# Mutating a minibinder against UreE

The target is urease accessory protein UreE from *Vibrio parahaemolyticus*.

Target sequence: MIRFTQVINSEGRDNFTDRENCLIVCLTMDERTKSRLKVCLNNGDEAGLFLPRGTVLKEGDLLQAETGEIALVEAAEEVVSTAFTDDLLLLAKACYHLGNRHVPLQVELGWCRYLHDHVLDDMVKGLGLGVRVERAKYQPEPGAYGGSISGASHGHHHH

Starting binder: GPKNFLIIQIKEIGEGKFRISLAIQVSKGDVEENRRLLEQAYDTLKKFYDKNKDKLSEEDKKKIEKVLSGLEEKLKNADESAFMVANLYDEV

Structure prediction before any mutation:
């Protein structure tokens, strides 16, 4: 079983010429937050993640094994709600309210995305946005509440 | 933030069996650095291939030649961004 122990942060753009020889690990958002995880590679082999604590993987990152193998991280498709509107201010308001509820949120031009939750969907529809439930990649903004990578929460020194 | 890198590792894992791992990222516009990294990847893999082709299976030779050809194509366009990841190993 391959043991991935290192992360090389990259954007992993889809312009490489030999995907047939590329090891790929497809991970949900929750799985990308795990430092220890058993995973399945695109070739059918099992592998283990043994990463430094606090590591958060993103699409395009590379994993390097103790034995030298390199794998590309891809975001798995998950059941998500995509909220959309042509009204830029309304979208900003929706993102504010979702963020205030500590919802990990992907924010894009004209839409935002969160893990499907019918209570959140009803709130967002009530604001006036359209909501589509679908399977799609989910790549929320880093540094959301409950998982900030900056460590900016107040300690004794800050208050 | 992402930056240019080259990782190339070649390990002998048994009699006549090898593991080759390659990852390269180059950014648009830095022609001299892009050329240097792509040439380094190509030269490293080509030297290994030339030295060991009598030991390699036909399947492994084909895989290595495909990666070499990919690197040559990227060298023709060294002013462009490029990203390539390959693992070439004997599974048996």
């Amino acid at each position: 079983m391959i043991r991935f122990t290192q992360v090389i942060n990259s954007e992993g753009r889809d312009n490489f010429t030999d995907r047939e020889n590329c090891l790929i690990v497809c991970l949900t958002m929750d799985e990308r937050t795990k430092s220890r995880l058993k995973v399945c590679l695109n070739n059918g082999d099992e592998a283990g993640l043994f990463l430094p604590r606090g590591t958060v993987l993103k699409e395009g990152d590379l994993l390097q094994a103790e034995t030298g193998e390199i794998a590309l991280v891809e975001a798995a498709e998950e059941v998500v709600s995509t909220a959309f509107t042509d009204d830029l201010l309304l979208l900003a308001k929706a993102c504010y309210h979702l963020g205030n509820r500590h919802v990990p949120l992907q924010v894009e031009l004209g839409w935002c995305r969160y893990l499907h939750d019918h209570v959140l969907d009803d709130m967002v529809k009530g604001l006036g946005l359209g909501v589509r439930v679908e399977r799609a990649k989910y790549q929320p903004e880093p540094g959301a509440y409950g998982g900030s990578i900056s460590g900016a929460s107040h300690g004794h020194h800050h208050h | 933030g992402p930056k240019n890198f080259l990782i190339i590792q070649i390990k002998e894992i048994g009699e006549g069996k090898f593991r080759i791992s390659l990852a390269i990222q180059v950014s648009k516009g830095d022609v001299e650095e892009n050329r240097r990294l792509l040439e380094q990847a190509y030269d490293t893999l080509k030297k290994f291939y030339d030295k060991n082709k009598d030991k390699l299976s036909e399947e492994d030779k084909k895989k290595i030649e495909k990666v070499l050809s990919g690197l040559e194509e990227k060298l023709k366009n060294a002013d462009e961004s490029a990203f390539m990841v390959a693992n070439l190993y004997d599974e048996v």

All structures and binding changes described here are computed predictions, not measurements.

## 1. S21N

Binder Ser21, on strand 2, hydrogen-bonds to the backbone of target Gly68 and rests against target Ile70. Replacing it with asparagine is predicted to stabilize the complex, and this mutant becomes the reference on which further mutations are made.

Binder Asn21 gives up the hydrogen bond but lies against both target residues. The longer side chain may cover this patch more fully, although the contacts alone do not establish an advantage.

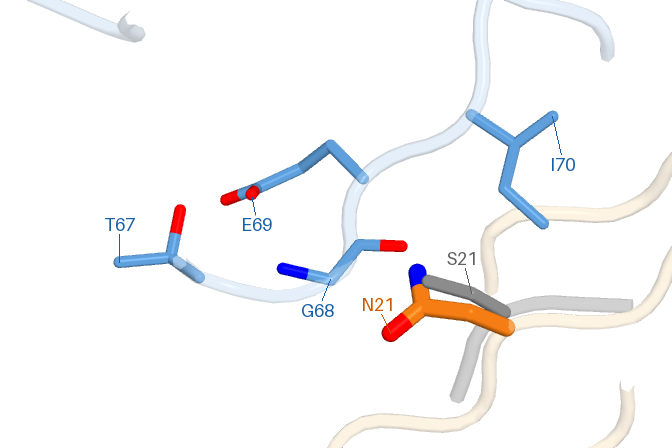
S21N beside target Gly68 and Ile70, with the old side chain in gray, the new one in orange and target residues in blue. These views use one predicted model apiece and draw its polar contacts as dashes; the text counts only contacts that most of the models share.

## 2. L22W, Q25Y, K66H and V85G

Binder Leu22 only grazes target Ile70, while binder Gln25 touches target Ser10 and hydrogen-bonds to the backbone of target Glu11 and Gly12. Binder Lys66 forms a salt bridge with target Asp18, and binder Val85 sits against target Cys22, Leu62 and Ile70.

Predicted binding is far weaker, and the reference stays. The mutant cannot be placed reliably on the target. Glycine removes a hydrophobic side chain and generally suits strands poorly, which makes V85G a plausible cause, but any of the four mutations could contribute.

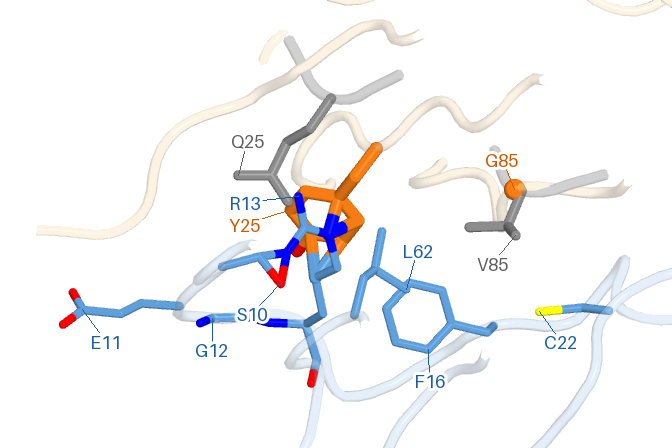
Q25Y and V85G with target Ser10, Glu11, Gly12, Cys22 and Leu62.

## 3. N21T and F83Y

Binder Asn21 covers target Gly68 and Ile70. Binder Phe83, on strand 3, lies against target Gly12, Asp14, Leu62 and Leu72. Predicted affinity decreases sharply, so neither mutation is kept.

No dependable binding geometry emerges. Tyrosine's hydroxyl may be hard to accommodate beside two leucines, though the branched threonine could also be responsible.

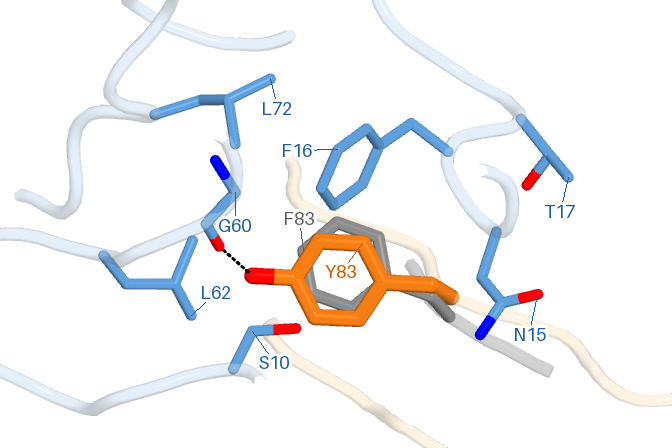
F83Y among target Asn15, Phe16, Leu62 and Leu72.

## 4. N21S and K74A

Binder Asn21, against target Gly68 and Ile70, reverts to serine. Binder Lys74, on helix 2, forms a salt bridge with target Asp14 and touches target Phe16. The pair of mutations is predicted to be neutral, leaving the reference unchanged.

The serine regains its hydrogen bond to target Gly68, and the alanine loses the salt bridge but still meets target Phe16, now joined by binder Leu71. Since serine alone is less favorable than asparagine, K74A may compensate, and the salt bridge appears dispensable.

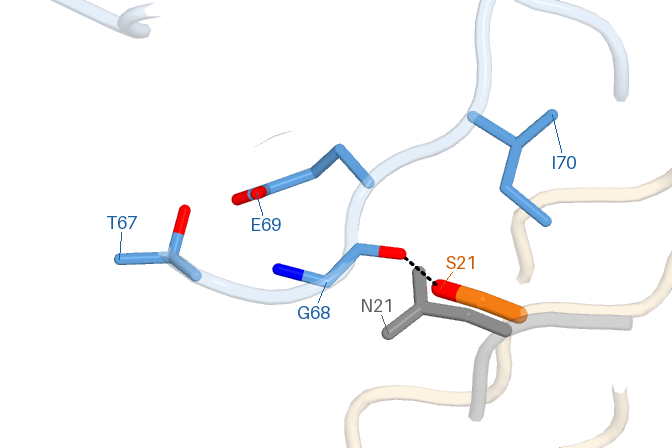
N21S next to target Gly68 and Ile70.

## 5. A86S

Binder Ala86, on strand 3, makes only glancing contact with target Asn21. The predicted effect of serine is strongly negative, and the mutation is dropped.

The binder no longer has a well-defined placement, which so slight a contact does not explain. One possibility is that a polar hydroxyl disturbs strand 3 where a nonpolar side chain is preferred.

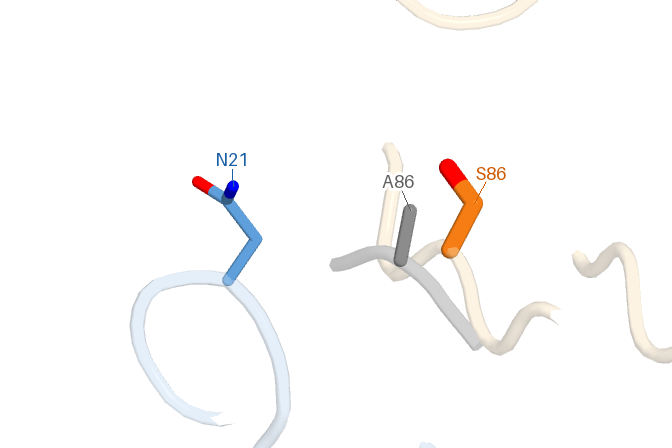
A86S beside target Asn21.

## 6. R19Q

Binder Arg19, on strand 2, forms a salt bridge with target Glu69. With glutamine, predicted affinity is essentially unchanged, and the reference stands.

Binder Gln19 and Lys11 both hydrogen-bond to the backbone of target Thr67, while binder Lys74 and Phe83 lose contact with target Asp14. The new hydrogen bonds may offset the lost charge pairs, which are often worth little when exposed to water.

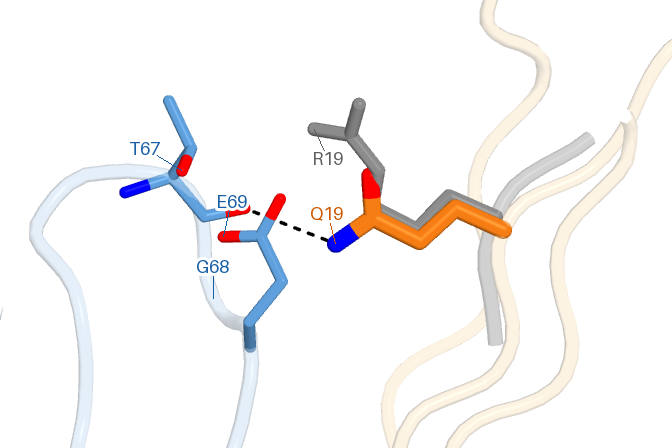
R19Q with target Thr67, Gly68 and Glu69.

## 7. R19Q and E80K

Binder Arg19 pairs with target Glu69, whereas binder Glu80 sits in a loop with no lasting target contact. Predicted binding is about as strong as before, and neither mutation is adopted.

Binder Gln19 again reaches the backbone of target Thr67, and binder Lys80 finds no stable partner. Charge at this loop position seems to matter little.

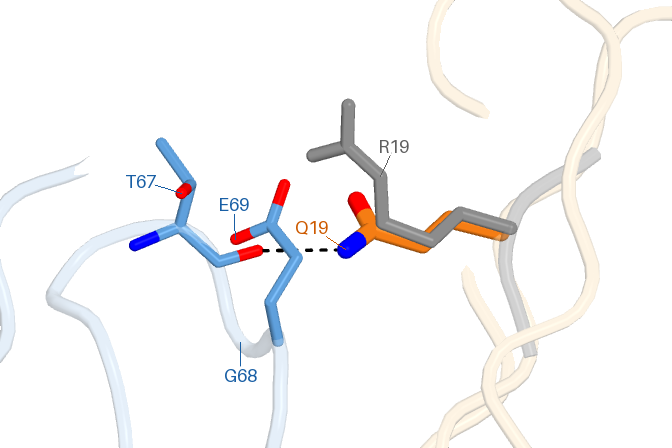
R19Q near target Thr67 and Glu69.

## 8. N21T and F83K

Binder Asn21 contacts target Gly68 and Ile70, and the ring of binder Phe83 meets target Gly12, Asp14, Leu62 and Leu72. These mutations are predicted to destabilize the complex severely, so the reference is retained.

The modelled arrangement is too uncertain to assign contacts. Placing lysine's charge against leucines is probably costly, but as in mutant 3, its effect cannot be separated from that of N21T.

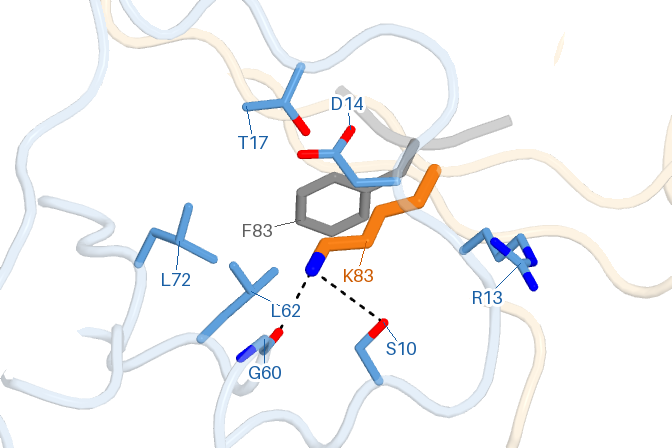
F83K with target Arg13, Asp14, Leu62 and Leu72.

## 9. P2L and F83Q

Binder Pro2 brushes target Asn9 and Ser10, while binder Phe83 occupies the patch around target Leu62 and Leu72. The mutant is predicted to be deleterious and is set aside.

Again there is no trustworthy placement. Three more polar replacements for binder Phe83 now accompany losses, this one without N21T. That suggests a need for a nonpolar side chain, although no mutant changes this position alone.

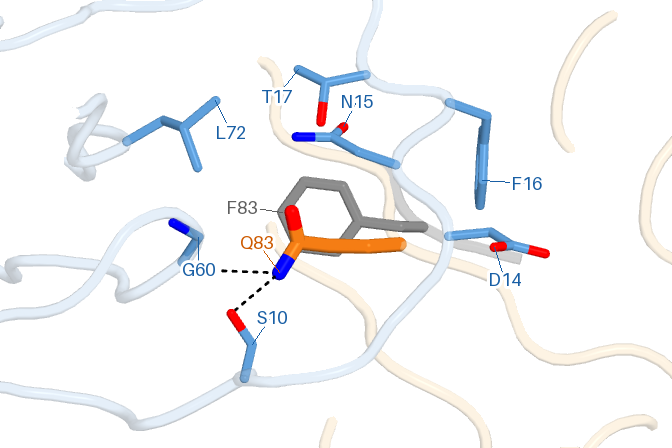
F83Q with target Asp14, Asn15, Phe16 and Leu72.

## 10. R19Q and A86F

Binder Arg19 makes its salt bridge with target Glu69, and binder Ala86 just reaches target Asn21. Predicted affinity increases, making this mutant the new reference.

Binder Gln19 hydrogen-bonds to target Glu69. Binder Phe86 and Lys63 settle against target Asn21, and binder Asn87 gains a hydrogen bond to the backbone of target Leu23, although binder Val85 loses some packing. Because R19Q alone is neutral, A86F probably supplies the gain, perhaps by offering the target loop a broader nonpolar surface.

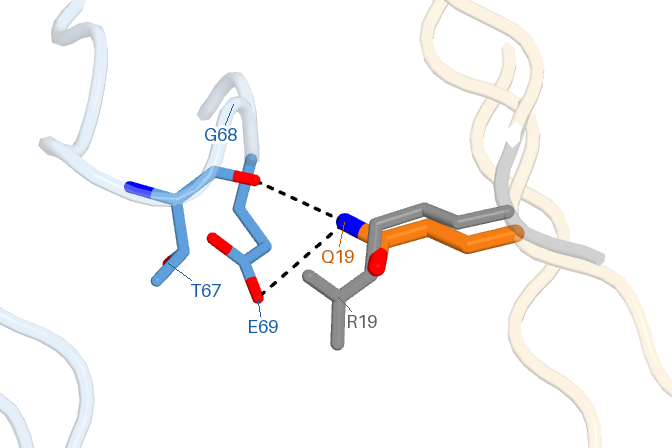
R19Q alongside target Thr67, Gly68 and Glu69.

## 11. I24L, K47A, G70A and S81P

Binder Ile24, Lys47 and Gly70 have no persistent target contacts, and binder Ser81 only skims target Asp14. The predicted effect is positive, and all four mutations enter the reference.

Of the new residues, only Ala70 engages the target, at Phe16. Binder Lys74 also meets that ring, and binder Phe83 adds contacts with target Arg13 and Asn15. Alanine may steady helix 2 and proline may stiffen the loop before strand 3, but their contributions are not isolated.

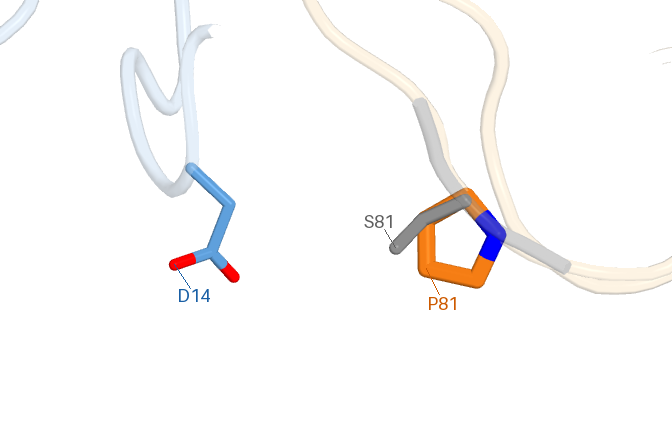
S81P near target Asp14.

## 12. L56M, K61R, D90V and E91S

Binder Leu56 lies in a loop, Lys61 on helix 2, and Asp90 and Glu91 at the end of strand 3. None consistently touches the target. Predicted binding is stronger, and this mutant takes over as the reference.

The replacements make no steady target contacts either. Elsewhere, binder Gln9 gains a hydrogen bond to target Gln64, and binder Gln19 shifts its hydrogen bond from target Glu69 to the Thr67 backbone. These shifts do not clearly explain the gain. Removing two negative charges might ease repulsion from the acidic target surface.

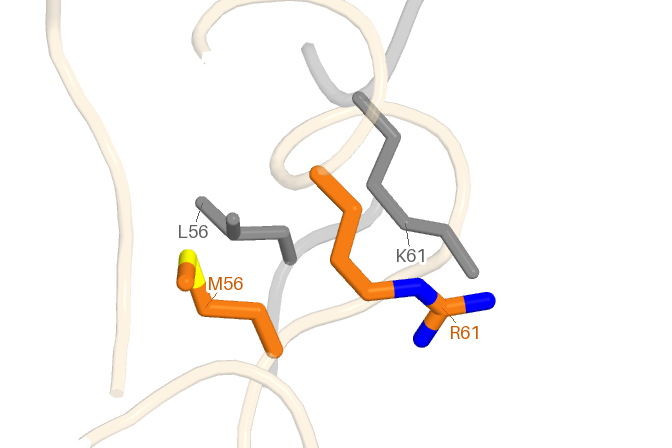
L56M and K61R, with no target residue close enough to be drawn.

## 13. N87I

Binder Asn87 shares a backbone-to-backbone hydrogen bond with target Asn21, touches target Glu69 and hydrogen-bonds to the backbone of target Ile70. Isoleucine is predicted to be highly deleterious, so asparagine stays.

The mutant has no reliable bound arrangement. Isoleucine's side chain cannot form hydrogen bonds, so it probably leaves a target backbone group unsatisfied, and its branched shape may crowd the site.

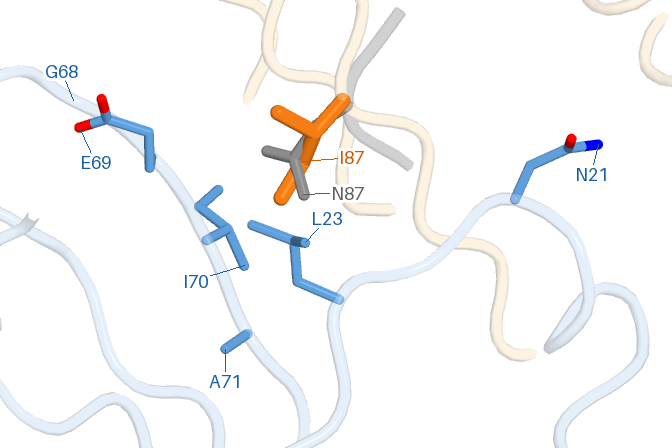
N87I among target Asn21, Leu23, Glu69 and Ile70.

## 14. Q25K

Binder Gln25 hydrogen-bonds to target Ser10 and to the backbone of target Glu11 and Gly12. Lysine leaves predicted affinity about the same and is not carried forward.

It keeps the bonds to target Ser10 and Glu11 but loses the one to Gly12. Binder Lys66 gains a salt bridge with target Glu20, while binder Phe5 loses contact with target Ile8 and Ser10. Either long hydrogen-bond donor seems able to serve this loop.

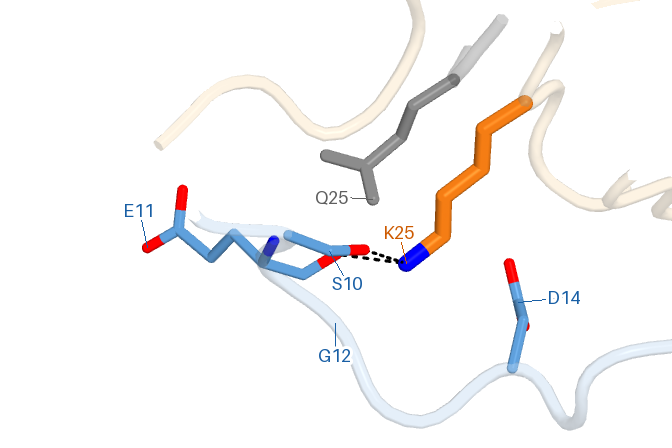
Q25K beside target Ser10, Glu11 and Gly12.

## 15. Q19R

Binder Gln19 hydrogen-bonds to the backbone of target Thr67 and leans on target Glu69. Restoring arginine is predicted to be neutral, and the reference keeps glutamine.

Arginine preserves both contacts and adds a salt bridge with target Glu69, while binder Lys66 loses its bridge with target Asp18. As in mutant 6, charge here appears to bring no net benefit.

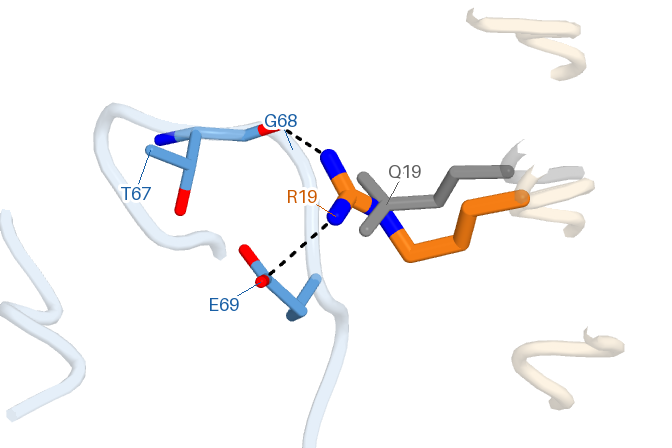
Q19R with target Thr67, Gly68 and Glu69.

## The final design and what UreE wants from a binder

The best design is mutant 12, whose predicted binding is far stronger than that of the starting binder. It carries R19Q, S21N, I24L, K47A, L56M, K61R, G70A, S81P, A86F, D90V and E91S.

Final binder: GPKNFLIIQIKEIGEGKFQINLALQVSKGDVEENRRLLEQAYDTLKAFYDKNKDKMSEEDRKKIEKVLSALEEKLKNADEPAFMVFNLYVSV

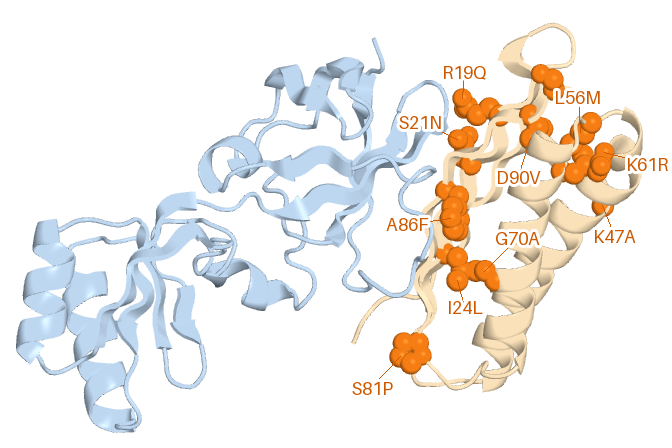
The final complex, with the target in pale blue, the binder in pale orange and side chains that differ from the start as orange spheres.

The predictions favor a hydrophobic center bordered by hydrogen bonds. In the confidently modelled final interface, binder Phe5, Ile7, Ala23, Phe83 and Val85 together cover target Ile8, Leu62, Ile70 and Leu72. Around them, binder Lys11, Gln19, Gln25 and Asn87 hydrogen-bond to the target backbone.

On the binder, the favored choices are asparagine at 87, phenylalanine at 83 and 86 and, more tentatively, valine at 85 and asparagine at 21. Positions 19 and 25 accept long hydrogen-bond donors, whether neutral or positive, and extra salt bridges bring little predicted benefit.

Binder strand 3 calls for the most care. Single mutations argue against serine at 86 and isoleucine at 87, while combined mutations suggest avoiding polar groups at 83 and glycine at 85.